The target was a YfiR/HmsC family protein from Nisaea sp., or possibly one domain of it: MKFFSFLAMAACLLPGIAWADITERDLQVAGRTFGFINGIPKGDVVIGIVVDEGNAASKAEADQLSGLLSGGLKVAKNTLQPKLIPVSALDFSGTNVAFVTSGLGAQQAAIFAAASGAKIMTVSTDFSCVDAKQCVMGVASKPKVKIQVSQSAAGATGLQLSKALKLMVTESD

The starting design was a 73-residue helical minibinder: NDDDVVLTPAELAAATRLSFRLFNIFMLDPAGPDPAELADVEAEIDKLTPKQKTFLRHLRDKLYDIYQADQNN

Structure prediction before any mutation:
């Protein structure tokens, strides 16, 4: 019994080491902005979690997002619902917002091309994605709350950011 | 709706700091809206032109509605 428990604990500690930093607070911060963006539906908002199962950071964040959104997460007047989207088969059918998981830096351009072509807003905790104009929004809640947007990425996606939102967040461009 | 009031770039620049303060009060502060901070922001709004006041008061009301929705969740 102890020997079996020790092996299971060791196996849990090695793979997917500890890079699910995404919190419910990050989702609350992002979701509170949706009412300031034309092109995002009210009510049920499907969050397409873009994941590379072969990338440990991406998989860990996707698992954390799926858990946090399980059964729907109420944020403002919306309920956020999860959907997994494999990066190998980018299908945004029935998706309202795409969450681009960490570890996908090499794939961010292709994800953005597919999401923007489908008029799907892209959100990430990776602010370099926003700086590269390959994500519309970046969010963090630690150490301080930060929201960053790319007007260029929003325009390419066919989204209209309200003037109020632009005054309240950091713009990368 | 909250964009119904059209401000010039100069009017927006004068209102930008207060817009950020309102967003922080209602959306970003983990302790929730501080009544003293909100009163201070409202006093600053009262000094602005009618167009700027209309814009900022509409924004405040929308942010308050979002905050209230989250409290009921």
């Amino acid at each position: 019994m102890k020997f079996f428990s020790f092996l299971a604990m060791a196996a849990c500690l090695l793979p997917g080491i500890a890079w699910a930093d995404i919190t419910e607070r990050d989702l609350q911060v992002a979701g509170r902005t949706f009412g300031f963006i034309n092109g995002i539906p009210k009510g049920d908002v499907v969050i397409g979690i873009v994941v590379d199962e072969g990338n440990a950071a991406s998989k860990a964040e996707a698992d954390q997002l799926s858990g946090l959104l399980s059964g729907g997460l109420k944020v403002a007047k919306n309920t956020l619902q999860p959907k997994l989207i494999p990066v190998s088969a980018l299908d945004f059918s029935g998706t309202n917002v795409a969450f681009v998981t960490s570890g996908l830096g090499a794939q961010q351009a292709a994800i953005f091309a597919a999401a923007s072509g489908a008029k799907i807003m892209t959100v990430s905790t990776d602010f370099s994605c926003v700086d590269a104009k390959q994500c519309v929004m970046g969010v963090a809640s630690k150490p301080k709350v930060k929201i960053q947007v790319s007007q260029s990425a929003a325009g390419a996606t066919g989204l209209q950011l309200s003037k109020a939102l632009k005054l309240m967040v950091t713009e990368s461009d | 709706n909250d964009d119904d009031v059209v401000l010039t770039p100069a009017e927006l620049a004068a209102a930008t700091r207060l817009s950020f303060r309102l967003f922080n009060i209602f959306m970003l502060d983990p302790a929730g809206p501080d009544p003293a901070e909100l009163a201070d922001v409202e006093a600053e709004i009262d000094k602005l032109t009618p167009k700027q006041k209309t814009f900022l008061r509409h924004l405040r009301d929308k942010l308050y509605d979002i905050y209230q929705a989250d409290q009921n969740n």

The site had a hydrophobic centre formed by the target's Phe36, Ala164, Leu167 and Met168, with Ile147 and Val145 alongside and Arg25, Arg32 and a stretch around Lys74 and Ala76 offering polar partners. The binder covered the centre with Leu12, Ser19, Phe20 and Phe23 from its first helix and Phe55, Leu59, Leu63 and Ile66 from its third, while its Asp70 formed a salt bridge with the target's Arg32. All structures and outcomes here were computed, and none was tested experimentally. Every mutation was in the binder, and each mutant was compared with the working design, the best one up to that point.

The binder with Phe55 to Trp was predicted to underperform the starting design by a wide margin. Phe55, in the third helix, had rested against the target's Ala164 and Leu167, whereas the mutant could not be placed reliably on the target. Tryptophan is also aromatic, but its larger ring system may not have fitted so close to the target helix.

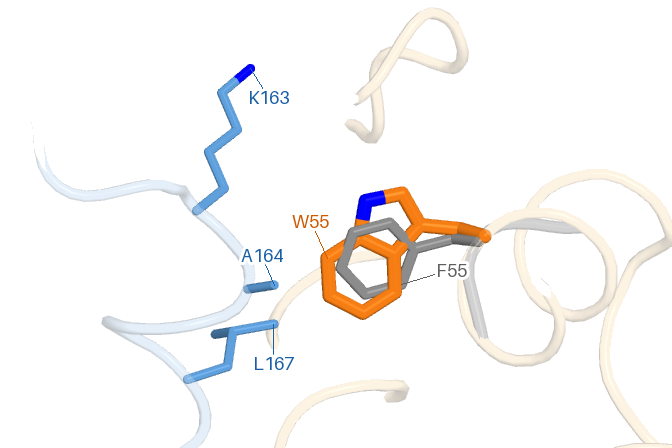
Phe55 to Trp overlaid on the earlier pose, with the old side chain in gray, the new in orange, and the target's Lys163, Ala164 and Leu167 in blue. Each close-up shows one of several predicted models, with close polar atoms joined by dashes; some don't hold up in repeat predictions, and the text doesn't count them.

Pro30 to Trp came out as a neutral change in the prediction. This loop proline had only grazed the target's Arg25, and the tryptophan lay against it. Aromatic rings often stack well on arginine, but the extra contact at this edge brought no evident gain, so Pro30 stayed.

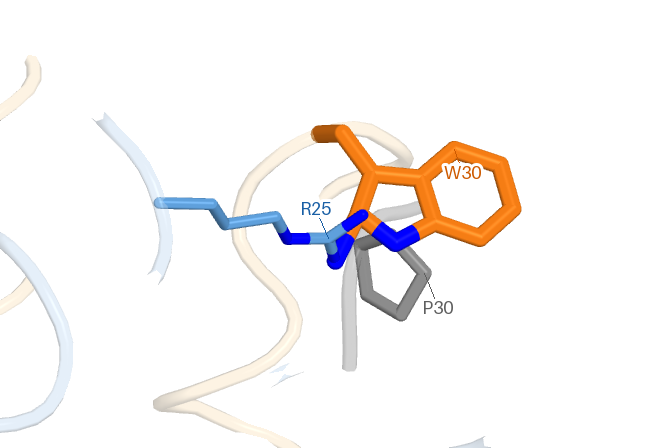
Pro30 to Trp beside the target's Arg25.

When it came to Leu12 to Ile together with Phe55 to Glu, predicted binding got much worse. Both original residues had touched the target's Leu167, and no dependable pose remained. Putting a carboxylate against a hydrophobic patch seems the harsher change, although its effect could not be separated from that of the isoleucine.

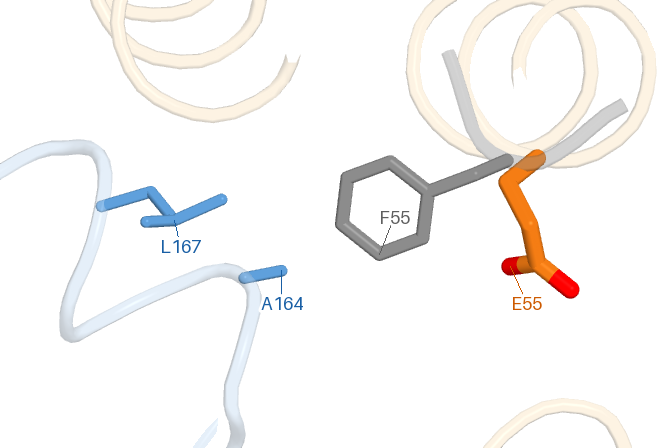
Phe55 to Glu overlaid on the earlier pose, with the target's Ala164 and Leu167.

Applied together, Leu12 to Phe and Ser19 to Glu were predicted to be highly detrimental. These first-helix positions had both met the target's Leu167, and the mutant's placement was uncertain. Either a bulkier ring at 12 or a longer, charged side chain at 19 could have disturbed the fit around that leucine.

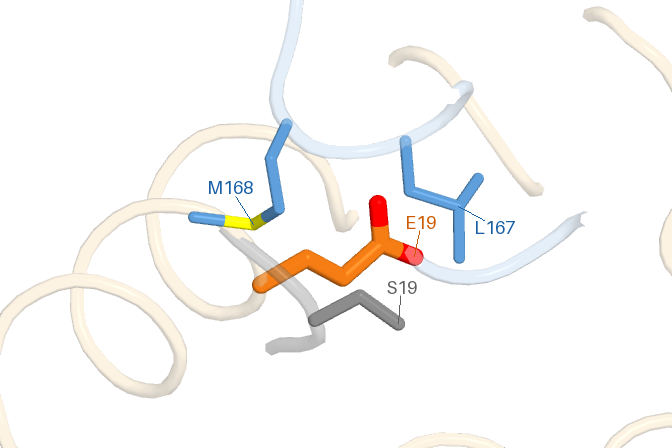
Ser19 to Glu near the target's Leu167 and Met168.

With Lys51 to Ala, predicted binding improved greatly. Neither residue at this third-helix position kept up any contact with the target, yet elsewhere Leu28 now reached the target's Val29, Leu59 its Ala164 and Ala69 its Lys77. Alanine favors helices, and removing a positive charge might help against a site rich in lysine and arginine, but the contacts did not reveal the cause. This mutant became the working design.

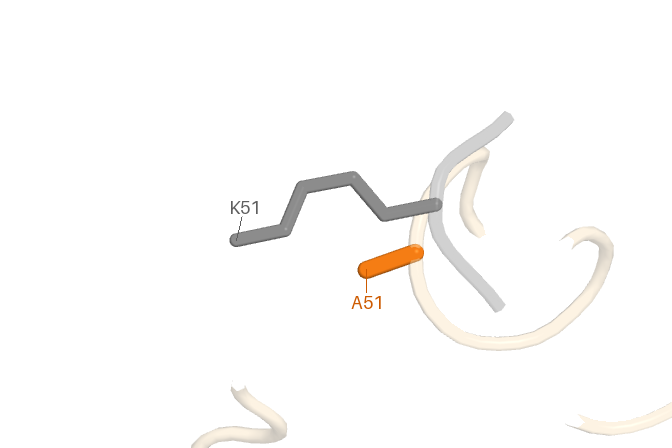
Lys51 to Ala, with no target residue near enough to be drawn.

With Pro30 to Glu in place, modelled binding was about the same as for the working design. The glutamate leaned on the target's Arg25 and formed a salt bridge with it, where proline had hardly made contact. An ion pair at an edge probably competes with water and earns little. The mutation was not kept.

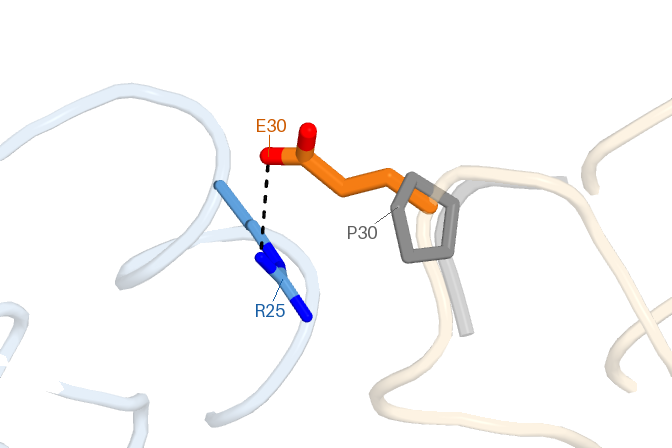
Pro30 to Glu next to the target's Arg25.

The binder with Ser19 to Met and Pro30 to Glu was predicted to fall far short of the working design, and it had no trustworthy pose. Because Glu30 alone had been harmless, the methionine was the likely cause. Serine had sat directly against the target's Leu167, apparently leaving too little room for a long side chain, even a hydrophobic one.

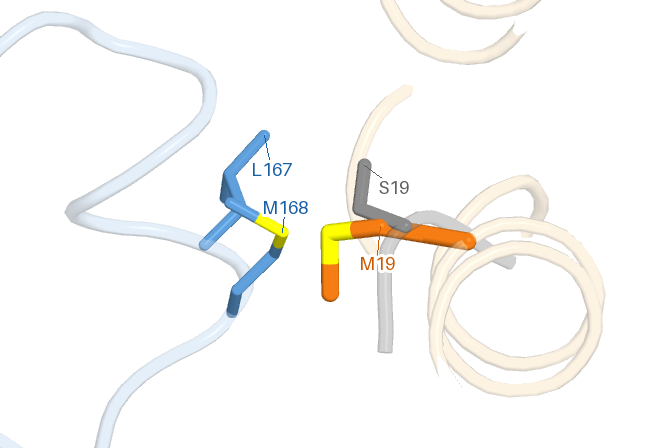
Ser19 to Met near the target's Leu167 and Met168.

Val5 to Ala with Val6 to Ala amounted to a large predicted setback. In the working design's N-terminal loop, Val5 had made a backbone hydrogen bond to the target's Lys163, which Val6 just brushed. Neither alanine stayed in contact, and Leu28, Phe55 and Leu59 lost their respective contacts with the target's Val29, Lys163 and Ala164. Alanine has the same backbone groups, so the branched valines may have been holding the loop in a suitably extended shape.

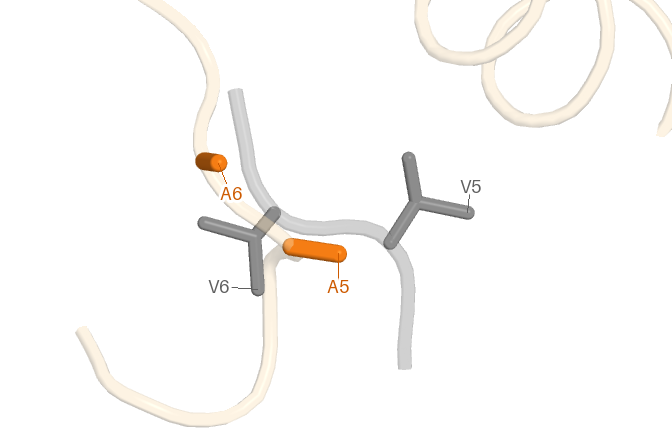
Val5 to Ala and Val6 to Ala, with the old binder overlaid on the new pose and no target residue within drawing range.

As for Phe55 to Met, computed binding got much worse. By then the ring lay across the target's Lys163, Ala164 and Leu167, and with methionine the binder found no convincing position. Hydrophobicity alone did not appear sufficient, perhaps because a flexible chain cannot supply the same rigid, flat surface.

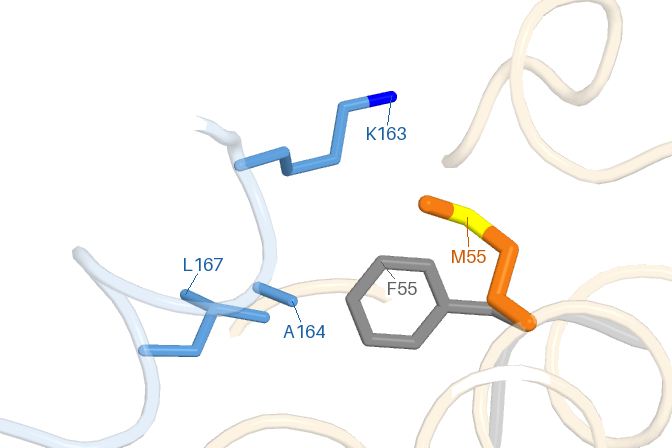
Phe55 to Met overlaid on the earlier pose, with the target's Lys163, Ala164 and Leu167.

Leu12 to Phe combined with Leu59 to Ala was predicted to be very damaging to binding. Leu12 had touched the target's Leu167, while Leu59, in the third helix, had bridged its Phe36, Ala164 and Met168. The mutant could not be docked with confidence. Alanine probably left a hollow in the centre of the interface, but Phe12 had appeared in another poor mutant and may have shared the blame.

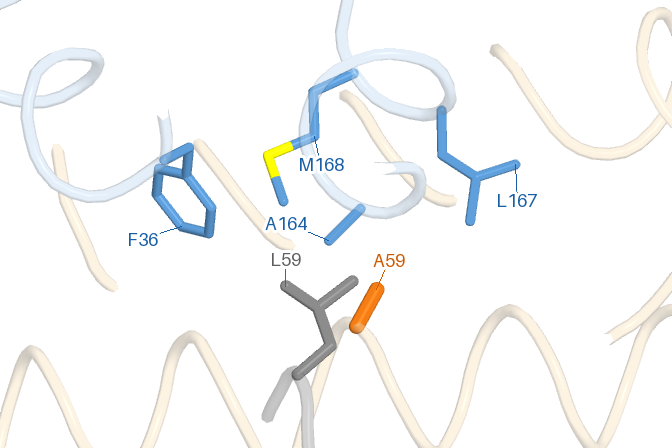
Leu59 to Ala among the target's Phe36, Ala164, Leu167 and Met168.

With Ala15 to Val, predicted binding held steady. Both side chains at this first-helix position only skimmed the target's Leu167. The binder's Thr16 picked up a contact with that leucine, while its Ala69 lost the one with the target's Lys77. There seemed to be room for a little more bulk but no reward for it, and Ala15 was retained.

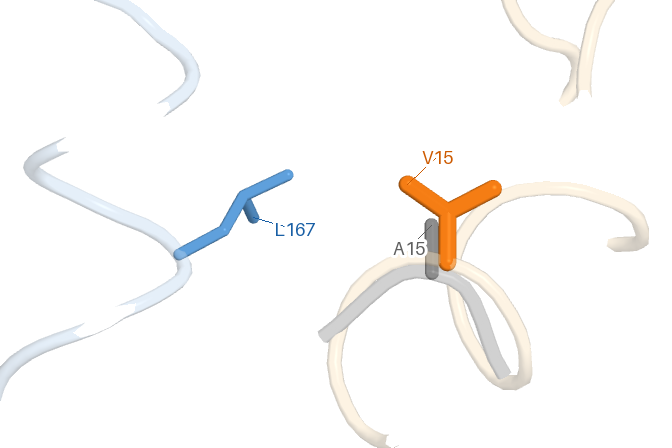
Ala15 to Val beside the target's Leu167.

With Met27 to Leu and Glu37 to Leu in place, modelled binding was weaker than for the working design. At the end of the first helix, Leu27 preserved methionine's backbone hydrogen bond and packing with the target's Arg32, and position 37, in the second helix, stayed clear of the target. However, Leu12 slipped off the target's Leu167 and Leu28 off its Val29. That suggested a small shift in seating, which could not be assigned to either mutation.

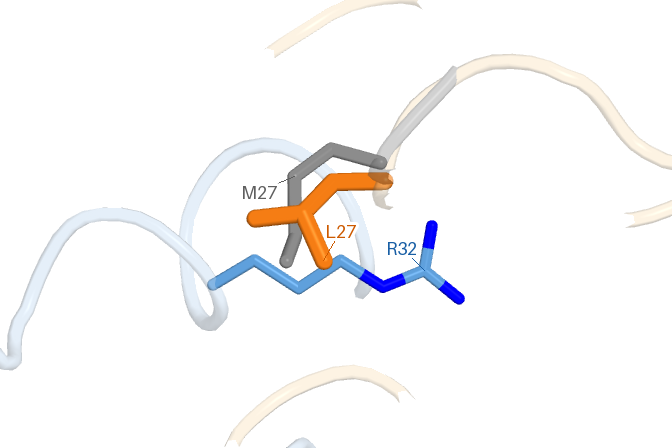
Met27 to Leu against the target's Arg32.

The binder with Phe55 to Leu was predicted to bind far less well than the working design. The ring's contacts with the target's Lys163, Ala164 and Leu167 gave way to an unreliable pose. Since a larger aromatic and two smaller hydrophobes had each fared badly alone, this spot seemed to need the particular size and shape of phenylalanine.

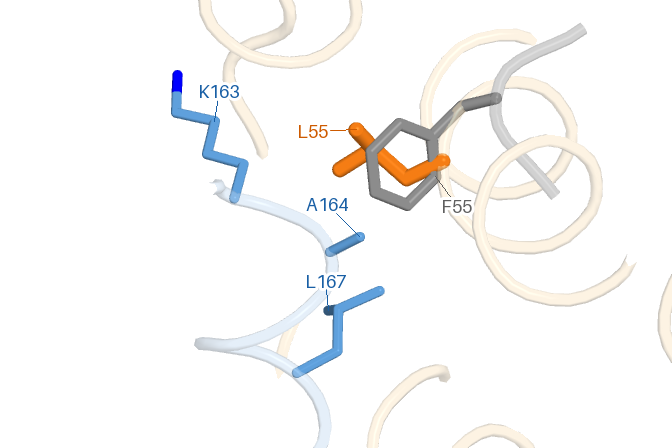
Phe55 to Leu near the target's Lys163, Ala164 and Leu167.

Phe20 to Lys was an improvement in the prediction. In the working design, this first-helix ring had made only glancing contact with the target's Leu167 and Met168. Lysine lay along Met168 and hydrogen-bonded to the backbone of the target's Val169, while Ser19 gained contact with Met168 and Phe23 with Val169. Lysine probably suited the end of the target helix because its methylenes can cover a hydrophobic surface while its amine reaches free backbone carbonyls. The mutation was carried forward.

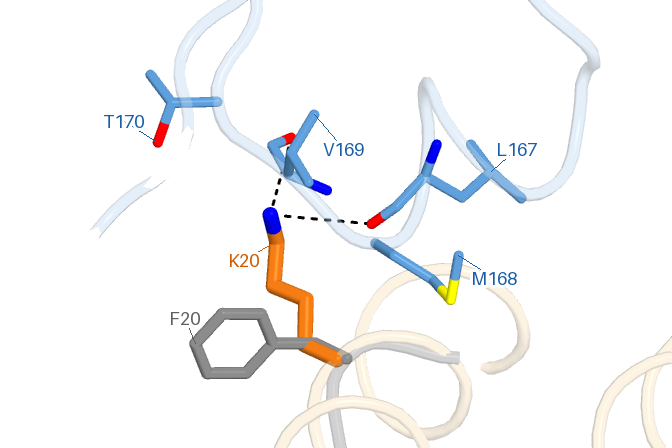
Phe20 to Lys with the target's Leu167, Met168, Val169 and Thr170.

When it came to Glu42 to Ala with Gln52 to Pro, predicted binding got better. These positions, in the second and third helices, had no lasting contact with the target before or after. The only reported shift was that Val5 exchanged its backbone hydrogen bond to the target's Lys163 for packing against it, which hardly explained the gain. One or both mutations may have steadied the binder's own fold, and both entered the working design.

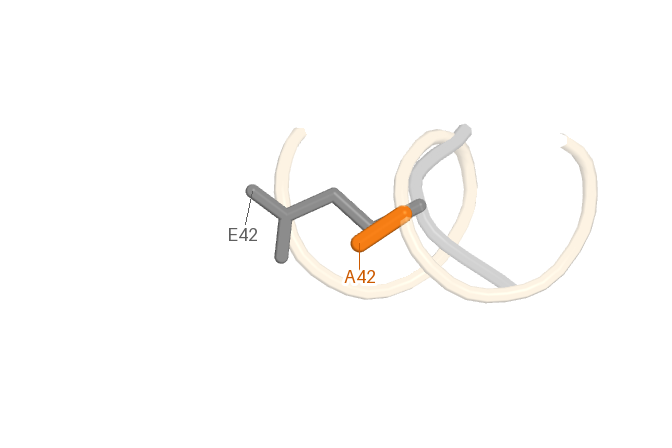
Glu42 to Ala, with no target residue close enough to show.

Applied to this binder, Phe23 to Ile was predicted to be strongly detrimental. From the first helix, the ring had spanned the target's Val29, Thr33, Met168 and Val169, but isoleucine reached only Met168. Leu12 also lost the target's Leu167 and Ser19 its Met168, while Val5 reverted to its hydrogen bond. The shorter, branched side chain apparently could not fill the pocket, and the helix loosened.

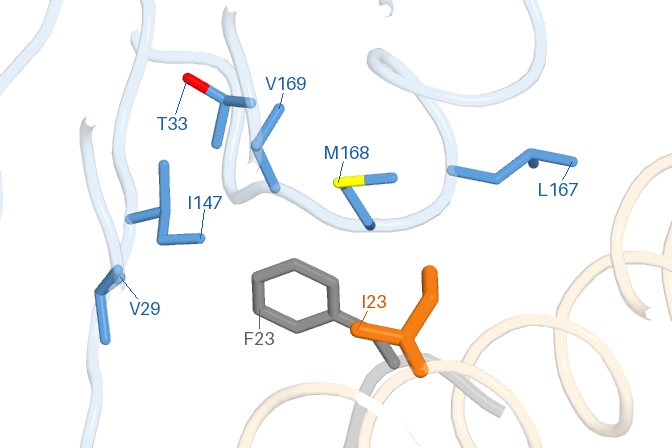
Phe23 to Ile among the target's Val29, Thr33, Ile147, Met168 and Val169.

With Asp3 to Tyr and Phe23 to His, predicted binding weakened sharply, and no credible pose emerged. Asp3, in the N-terminal loop, had touched the target's Ser162 and hydrogen-bonded to the backbone of its Lys163, a bond tyrosine would be unlikely to reproduce. Histidine kept a ring at 23, but a smaller, polar one in a largely hydrophobic pocket. Either change could have been responsible.

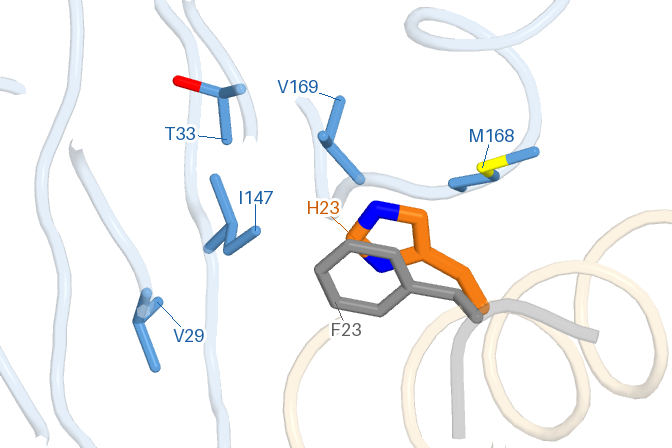
Phe23 to His facing the target's Val29, Thr33, Ile147, Met168 and Val169.

With Ser19 to Phe and Lys20 to Leu in place, computed binding was far weaker than for the working design, and the pose was again doubtful. Ser19 had fitted against the target's Leu167 and Met168, and Lys20 had by then been bonding to the backbone of both Leu167 and Val169. Phenylalanine probably crowded the first spot and leucine lacks an amine for the second, though their effects were not separated.

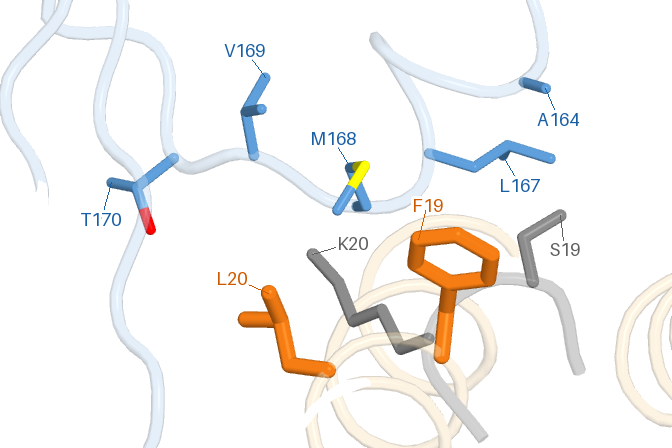
Ser19 to Phe and Lys20 to Leu near the target's Ala164, Leu167, Met168 and Val169.

The best design overall carried Phe20 to Lys, Glu42 to Ala, Lys51 to Ala and Gln52 to Pro. It had a confidently modelled interface and was predicted to bind far better than the starting design.

Its sequence was: NDDDVVLTPAELAAATRLSKRLFNIFMLDPAGPDPAELADVAAEIDKLTPAPKTFLRHLRDKLYDIYQADQNN

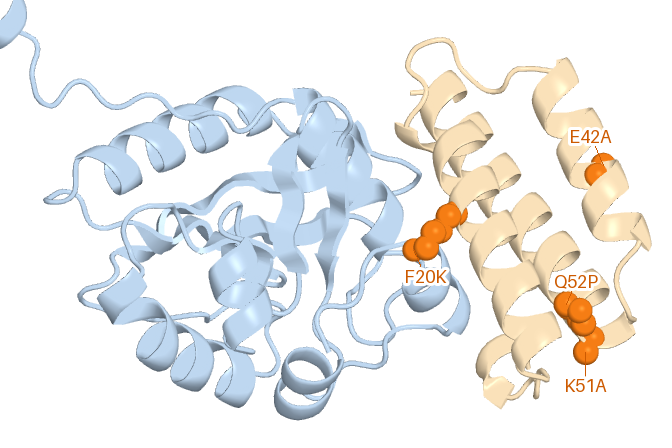
The final complex, with the target in pale blue, the binder in pale orange and the mutated side chains as orange spheres.

For this target, the predictions favored a closely fitted hydrophobic centre: phenylalanine at binder position 55 over the target's Lys163, Ala164 and Leu167, and another at 23 between its Val29, Thr33, Met168 and Val169. Leu12 and Leu59 completed that surface, although neither was mutated alone. Position 19 appeared to need a small residue, and position 20 did best with lysine, which could both pack and donate hydrogen bonds to the target's backbone. The binder's Asp70 salt bridge to the target's Arg32, and the contacts of its Lys62, Leu63 and Ile66 with the target's Phe36, persisted but were never tested.

The predictions argued against replacing either phenylalanine, enlarging Ser19 or trimming the N-terminal valines together, and they gave no reward for extra contact with the target's Arg25 from position 30. They did favor Ala51 and the pairing of Ala42 with Pro52, so positions that never touch the target also deserve attention.